# Reading substitutions in a minibinder against a tRNA-modifying enzyme

The target is a tRNA-uridine aminocarboxypropyltransferase from an unclassified Elusimicrobiota bacterium, or possibly one domain of it. The site is an exposed β-strand with its neighboring helices and loops.

Target sequence: MAKKNNFPIDAKKNNREECYACYRAKKNCLCGSVKPFFTKMRFVILMHTKEARKQRTGTARLAKLCLKNAELLIGTEFTQNERVNSLLQDPSYSPFVLYPGPKAVNFKTLGNALPAEGKTLLIFVIDGTWACAKSLLNKSRNIRALPRLSFSRSYMSGFAIKKQPREHCVSTIEALYYLCEEAQEAGYEKLNAANEILMVIFKKLVDTQLNYQMGKDRGRQYKKPKKVPGDLNA

Starting minibinder, 72 residues: NDPDDIPIYEKNITPEDDDDNIIILKVFARYIDGERHVFARVYRNGKLVFEFKTTSQQLAIDVGEAVAEALR

Folding the sequences together gives this model.
Amino acid sequence: MAKKNNFPIDAKKNNREECYACYRAKKNCLCGSVKPFFTKMRFVILMHTKEARKQRTGTARLAKLCLKNAELLIGTEFTQNERVNSLLQDPSYSPFVLYPGPKAVNFKTLGNALPAEGKTLLIFVIDGTWACAKSLLNKSRNIRALPRLSFSRSYMSGFAIKKQPREHCVSTIEALYYLCEEAQEAGYEKLNAANEILMVIFKKLVDTQLNYQMGKDRGRQYKKPKKVPGDLNA
Amino acid sequence: NDPDDIPIYEKNITPEDDDDNIIILKVFARYIDGERHVFARVYRNGKLVFEFKTTSQQLAIDVGEAVAEALR
Repeated sequence: MAKKNNFPIDAKKNNREECYACYRAKKNCLCGSVKPFFTKMRFVILMHTKEARKQRTGTARLAKLCLKNAELLIGTEFTQNERVNSLLQDPSYSPFVLYPGPKAVNFKTLGNALPAEGKTLLIFVIDGTWACAKSLLNKSRNIRALPRLSFSRSYMSGFAIKKQPREHCVSTIEALYYLCEEAQEAGYEKLNAANEILMVIFKKLVDTQLNYQMGKDRGRQYKKPKKVPGDLNA
Repeated sequence: NDPDDIPIYEKNITPEDDDDNIIILKVFARYIDGERHVFARVYRNGKLVFEFKTTSQQLAIDVGEAVAEALR
């Protein structure tokens, strides 16, 4: 067996500046706060290669560290992706893509029809800007053909305080948190609050960003409504 | 700008009952002398502890996960 030290990407890599797992600066690394947990659901996070280079510190990588039944796939599109197609060909999975649309189902409409016949929900989650997510979905014919899953409620992103409220997307870590919440409400998951770690990590990210901006940028404030109109109590 | 620096697959493969470690699988694809090679790296707490080459992405994933179990 040849003993080549020729895994060249970072074979000798001693990256003092960057965490290998979350890609944040090591002094800002959140991996020590991670408490991984399992779900019955399986998650596949799809990320375009361009986004992987550009947004190395996005929420998807932190969410993936917390969720032991989650995996991250990086590519330009996934029609011919070996791993995706292997998962889709496995009859033990009931696959969905998290994506809005009039034909999307949600955990309330799945309620009594949840896969109880020994199948596992397999949820593809697309990470990236809205434009990148639309492009990735449209180009990935195998993913585009899947039934769509959406949230049963509207959620406001904790990052939305700085933007016009035209966007209804939450970050990837928030999306995974709310999927876990809705699955528990529907009786598909029993996590005993294990999924709260996702929001603990998210809050640390938001706090870090606010502290940086307050030291650098004046006139901004972090004060936006936390309740979404249309709660079930209305 | 080296496209081979971007993994094609990442997963936290830490066994459920291992509260002391973070074990990460990264899988890469690259062309070497015109041939596509797939290789896996297993990191424990930021240190590379195992790597191997194959031509199959699925095998890279399967072996990487088996290594994480063996590292318990």

In the starting model, the binder's first strand pairs with the target strand through the backbones of target L72 and I74. Other binder strands reach target Y20, while the binder helix lies near target E82 and R83.

All structures and effects here are computed by prediction, with nothing measured. Each variant is compared with the reference, meaning the best design so far.

## 1. E16D and Y43E

Predicted affinity falls sharply with E16D and Y43E, so the start remains the reference. Binder E16, in a loop, rests against target F38, and Y43 on the third strand meets target Y20. Neither replacement holds a steady contact, and the binder adopts a different pose. Shortening one side chain and charging the other plausibly removes useful nonpolar contact, but their effects cannot be separated.

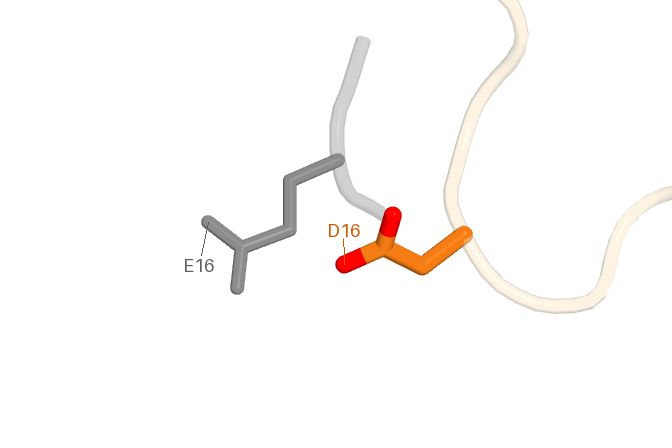
E16D with the old binder laid onto the new pose, old side chain gray and new orange; target residues, blue in close-ups, are too distant to appear here. Dashes in these pictures mark polar contacts in a single prediction; the discussion ignores those that don't recur across predictions.

## 2. K11V and Y43V

The calculation strongly disfavors K11V with Y43V, and neither is kept. Binder K11, on the first strand, lies against target E71 but also near the like charge of R42. Valine would remove that repulsion, while at binder position 43 it may be too short to reach target Y20. The variant cannot be placed reliably, so this remains conjecture.

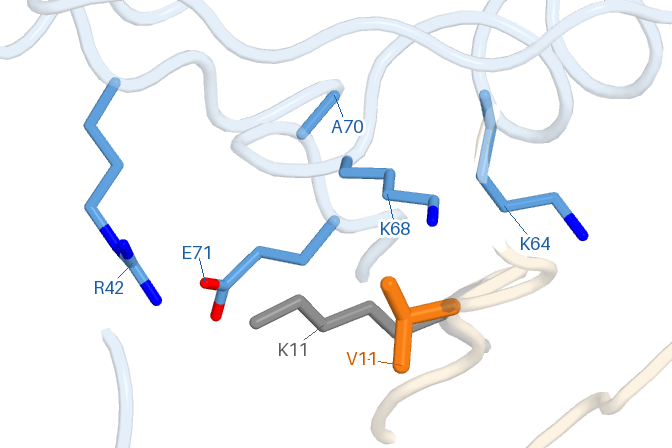
K11V laid onto the reference pose, with target R42, K64, K68, A70 and E71.

## 3. I8L

I8L makes the modelled interaction much weaker and is dropped. Binder I8, on the first strand, forms a backbone hydrogen bond with target I74. With leucine, the binding geometry becomes uncertain. Leucine offers the same backbone groups, so that contact does not explain the loss.

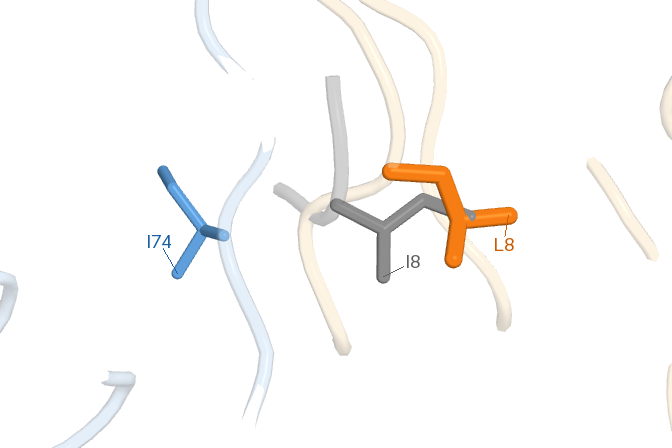
I8L superimposed on the reference pose beside target I74.

## 4. P3E and K11L

P3E with K11L is expected to reduce affinity greatly, leaving the reference unchanged. Binder P3, in the N-terminal loop, only grazes target R53, while K11 lies along target E71. No dependable complex emerges, so the new contacts are unknown and neither substitution can be singled out.

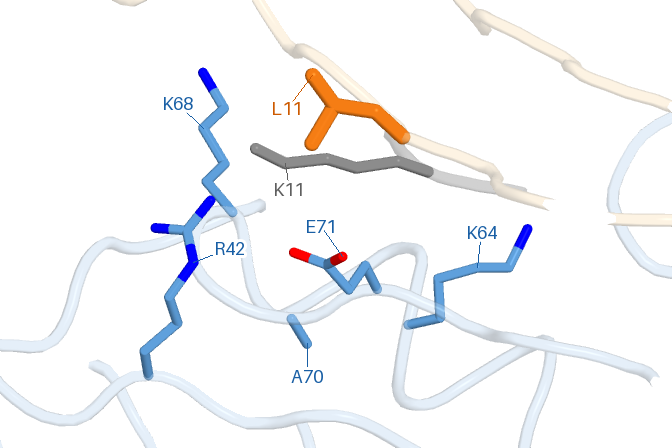
K11L laid onto the reference pose among target R42, K64, K68, A70 and E71.

## 5. I13D

Predicted affinity rises with I13D, and this variant becomes the reference. The isoleucine, in the loop after the binder's first strand, has no lasting target contact, whereas aspartate just brushes target K68. A negative charge may suit the surroundings of that lysine.

The benefit could also be indirect. Binder K11 gains a hydrogen bond to the target K68 backbone and moves clear of R42, although binder Y9 and E10 lose hydrogen bonds to target E71 and Y23, respectively.

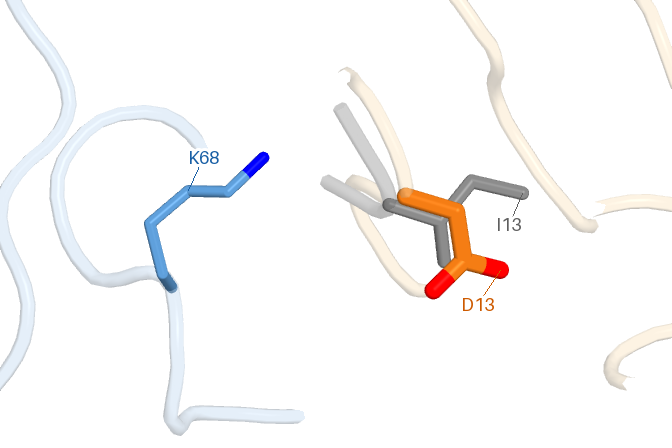
I13D beside target K68.

## 6. D4N and Q57N

Together, D4N and Q57N weaken the modelled interaction severely and are discarded. Binder D4, in the N-terminal loop, has only a glancing contact with target R53. Q57, in the binder helix, hydrogen-bonds with target N81, E82 and R83, partly through backbone groups. The shorter asparagine might not span that network, but the pose is unreliable and D4N may contribute.

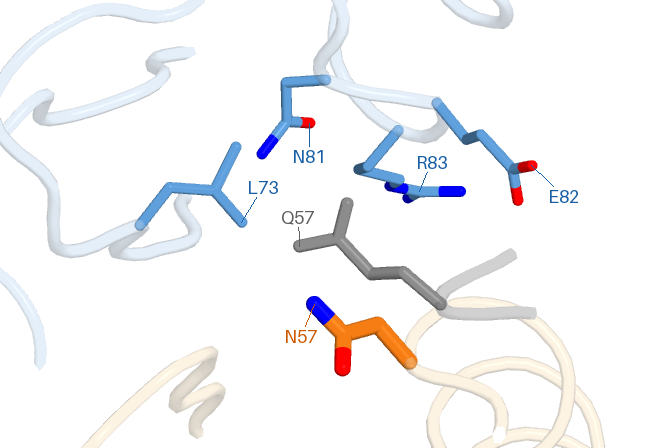
Q57N with target L73, N81, E82 and R83.

## 7. I24L

I24L is expected to enhance affinity and joins I13D in the reference. On the binder's second strand, isoleucine contacts target Y20, while leucine also reaches A21 and L65. Moving the branch point outward may fit this nonpolar patch better.

The pose shifts as well. Binder N1 settles against target C19, Y20 and Y23, while binder I6 leaves target R53 and I74, so the gain need not be purely local.

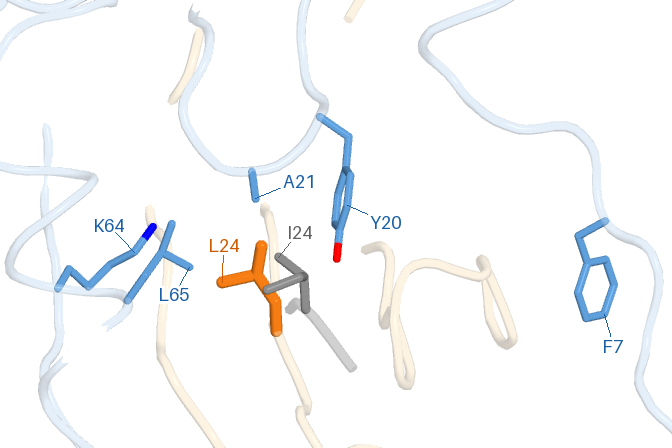
I24L among target F7, Y20, A21, K64 and L65.

## 8. L48H

With L48H, predicted affinity drops steeply, and the reference stands. Neither residue at this fourth-strand binder position touches the target consistently. The binder nevertheless shifts, and its N1 loses contact with target C19 and Y20. An effect on the binder's own sheet is possible, but direct contacts offer no explanation.

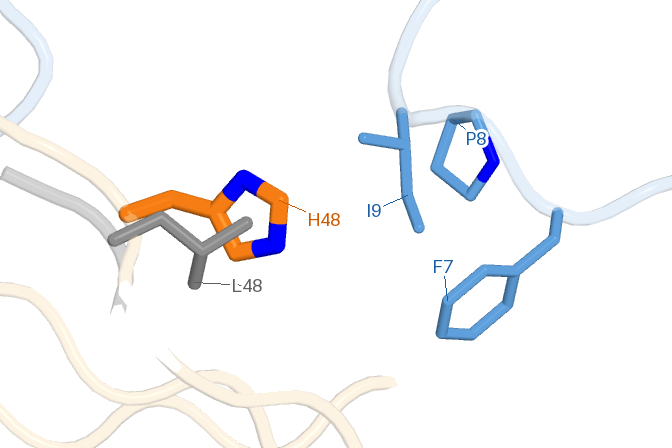
L48H with target F7, P8 and I9.

## 9. G46F and E65I

The calculation favors G46F with E65I, and both enter the reference. In a binder loop, F46 retains glycine's backbone hydrogen bond to target Y20 and adds contact with A21 and C31. In the binder helix, I65 leans against target R83, where glutamate has no steady partner.

Both substitutions plausibly bury more nonpolar surface, since even arginine has a hydrocarbon stem. Neither is tested alone, so the credit belongs to the pair.

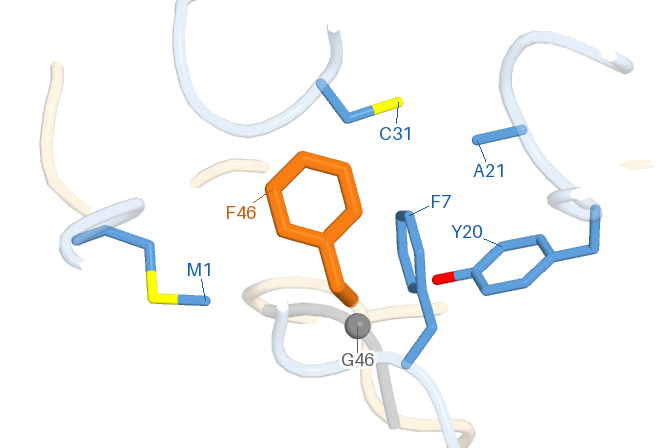
G46F with target M1, F7, Y20, A21 and C31.

## 10. I8L

On the current reference, I8L leaves predicted affinity about the same and is not adopted. The backbone hydrogen bond to target I74 survives, though binder I65 loses contact with target R83. Compare the large loss in variant 3: the intervening substitutions may have made the interface more tolerant. An effect seen in one background need not transfer to another.

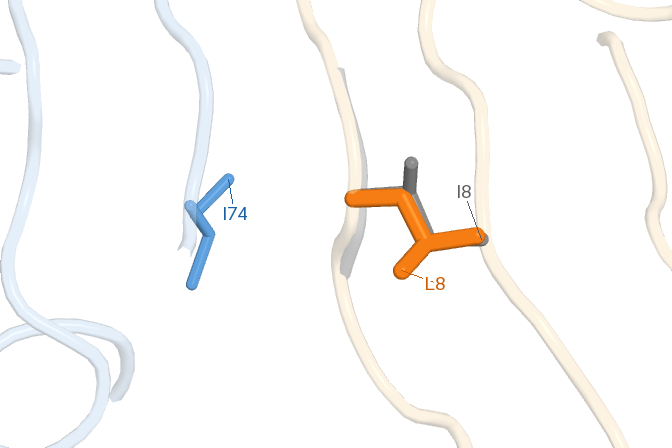
I8L next to target I74.

## 11. Y43L

The modelled interaction is essentially unchanged by Y43L, so tyrosine stays. Leucine maintains the third-strand contact with target Y20, which binder K26 and R41 now also engage. An aromatic ring therefore seems unnecessary here. Sufficient nonpolar reach may be what counts, consistent with the glutamate and valine variants, although each of those carries another substitution.

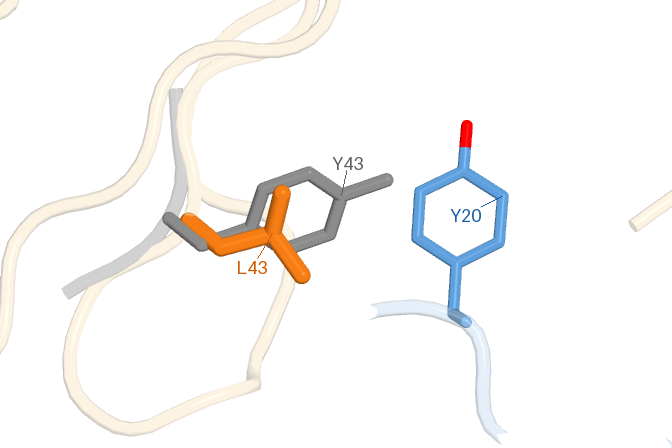
Y43L beside target Y20.

## 12. R72A

R72A has little effect on predicted affinity and is not carried forward. The binder's C-terminal arginine only skims target N69, and alanine makes no persistent contact. Such a marginal interaction apparently contributes little.

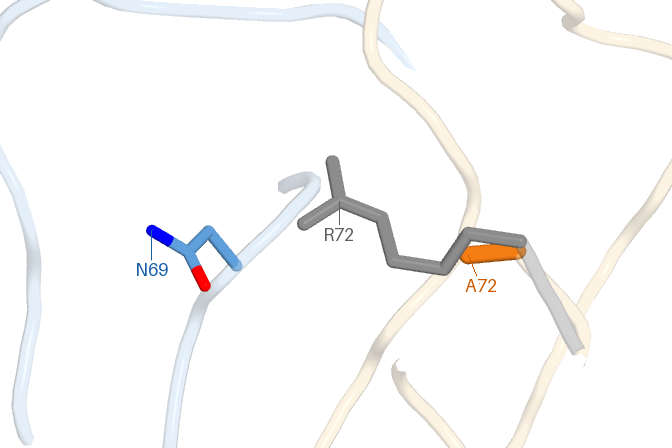
R72A with target N69.

## 13. N12Q

N12Q is disfavored by the calculation, so the reference keeps asparagine. At the end of the binder's first strand, the N12 side chain hydrogen-bonds to the backbones of target K64, L65 and L67, while its own backbone pairs with N69 and A70.

Glutamine preserves the side-chain bonds but loses the N69 pairing, and rests against target P36 and K68 instead of K64 and L67. Accommodating the extra methylene probably displaces the binder backbone.

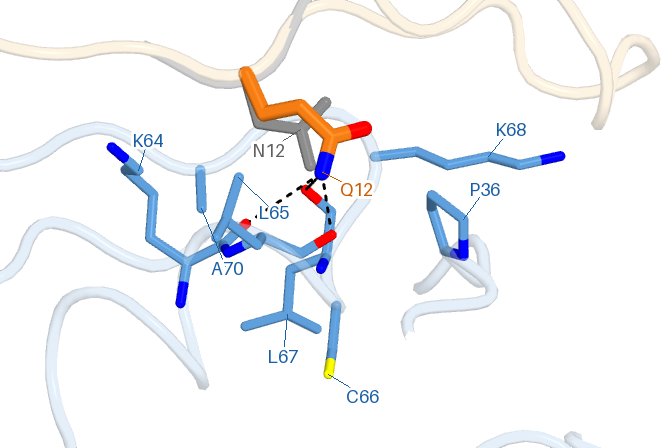
N12Q among target P36, K64, L65, C66, L67, K68 and A70.

## 14. N12Y

N12Y is expected to reduce affinity substantially and is rejected. Tyrosine hydrogen-bonds to the target A21 backbone and touches A21, K64 and L65, but asparagine's whole hydrogen-bond network disappears. The ring seems too large for the original niche, and its new contacts apparently do not compensate.

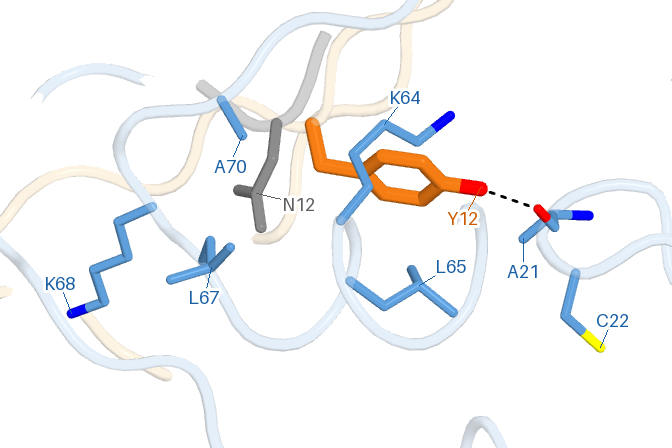
N12Y with target A21, C22, K64, L65, L67, K68 and A70.

## 15. N12G

The modelled interaction gets far weaker with N12G, which is also set aside. Of this position's contacts, only the backbone pairing with target A70 remains. Glycine adds no bulk, so the loss points to the missing amide, perhaps compounded by greater flexibility.

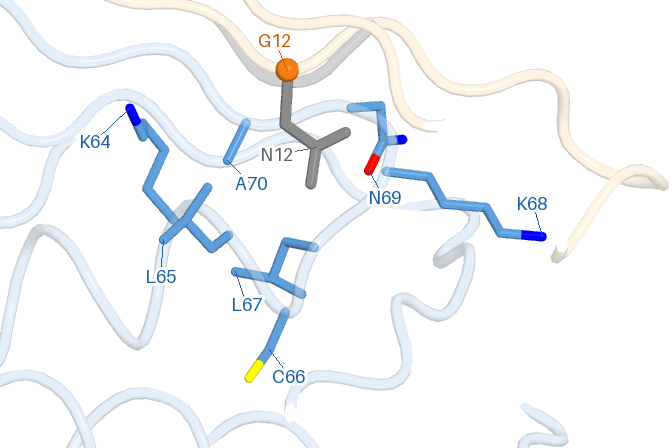
N12G beside target K64 through A70.

## 16. Q58F

Predicted affinity holds roughly steady with Q58F, and the reference is retained. Both side chains at this binder helix position lie against target E82. The ring finds no additional partner, suggesting that extra nonpolar surface has little to offer here.

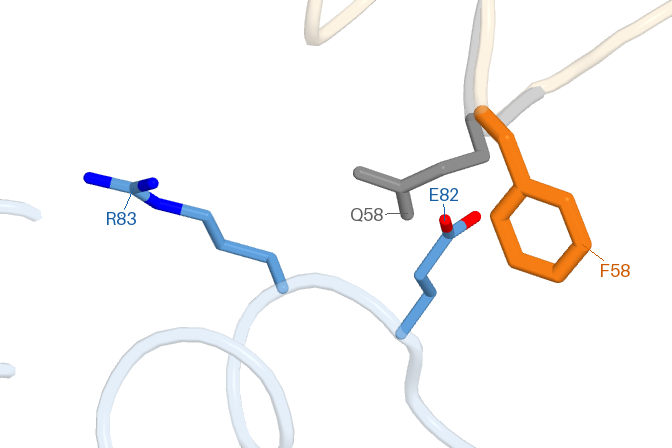
Q58F with target E82 and R83.

## The resulting design and what this target wants

The best design is variant 9, carrying I13D, I24L, G46F and E65I. Its interface is confidently modelled, and its predicted affinity is far above that of the start.

Final sequence: NDPDDIPIYEKNDTPEDDDDNIILLKVFARYIDGERHVFARVYRNFKLVFEFKTTSQQLAIDVGIAVAEALR

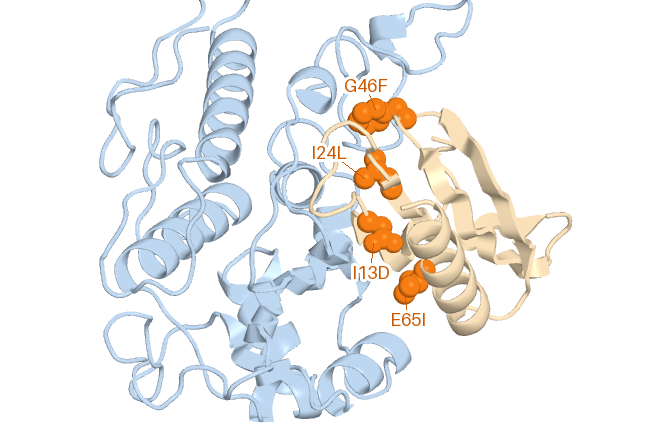
The final complex, with the target pale blue, the binder pale orange and side chains that differ from the start as orange spheres.

The predictions favor a binder strand that pairs with the target backbone through positions 8, 10 and 12. Binder E10 adds salt bridges to target R61 and K64, though it is never varied. The clearest side-chain preference is asparagine at binder position 12, whose short amide meets the backbone where a target helix ends.

Around that strand, the calculation favors aspartate at binder position 13 near target K68, leucine at 24 against target L65, and the F46 and I65 pair against target A21, C31 and R83. Binder position 43 accepts tyrosine or leucine against target Y20, while 58 and 72 tolerate the substitutions tried.

The predictions argue against glutamine, tyrosine or glycine at binder position 12 and histidine at 48, and isoleucine is the safer choice at 8. Nonpolar replacements for binder K11, a small or charged residue at 43, and shorter side chains at 16 or 57 also warrant caution, although that evidence comes only from paired substitutions.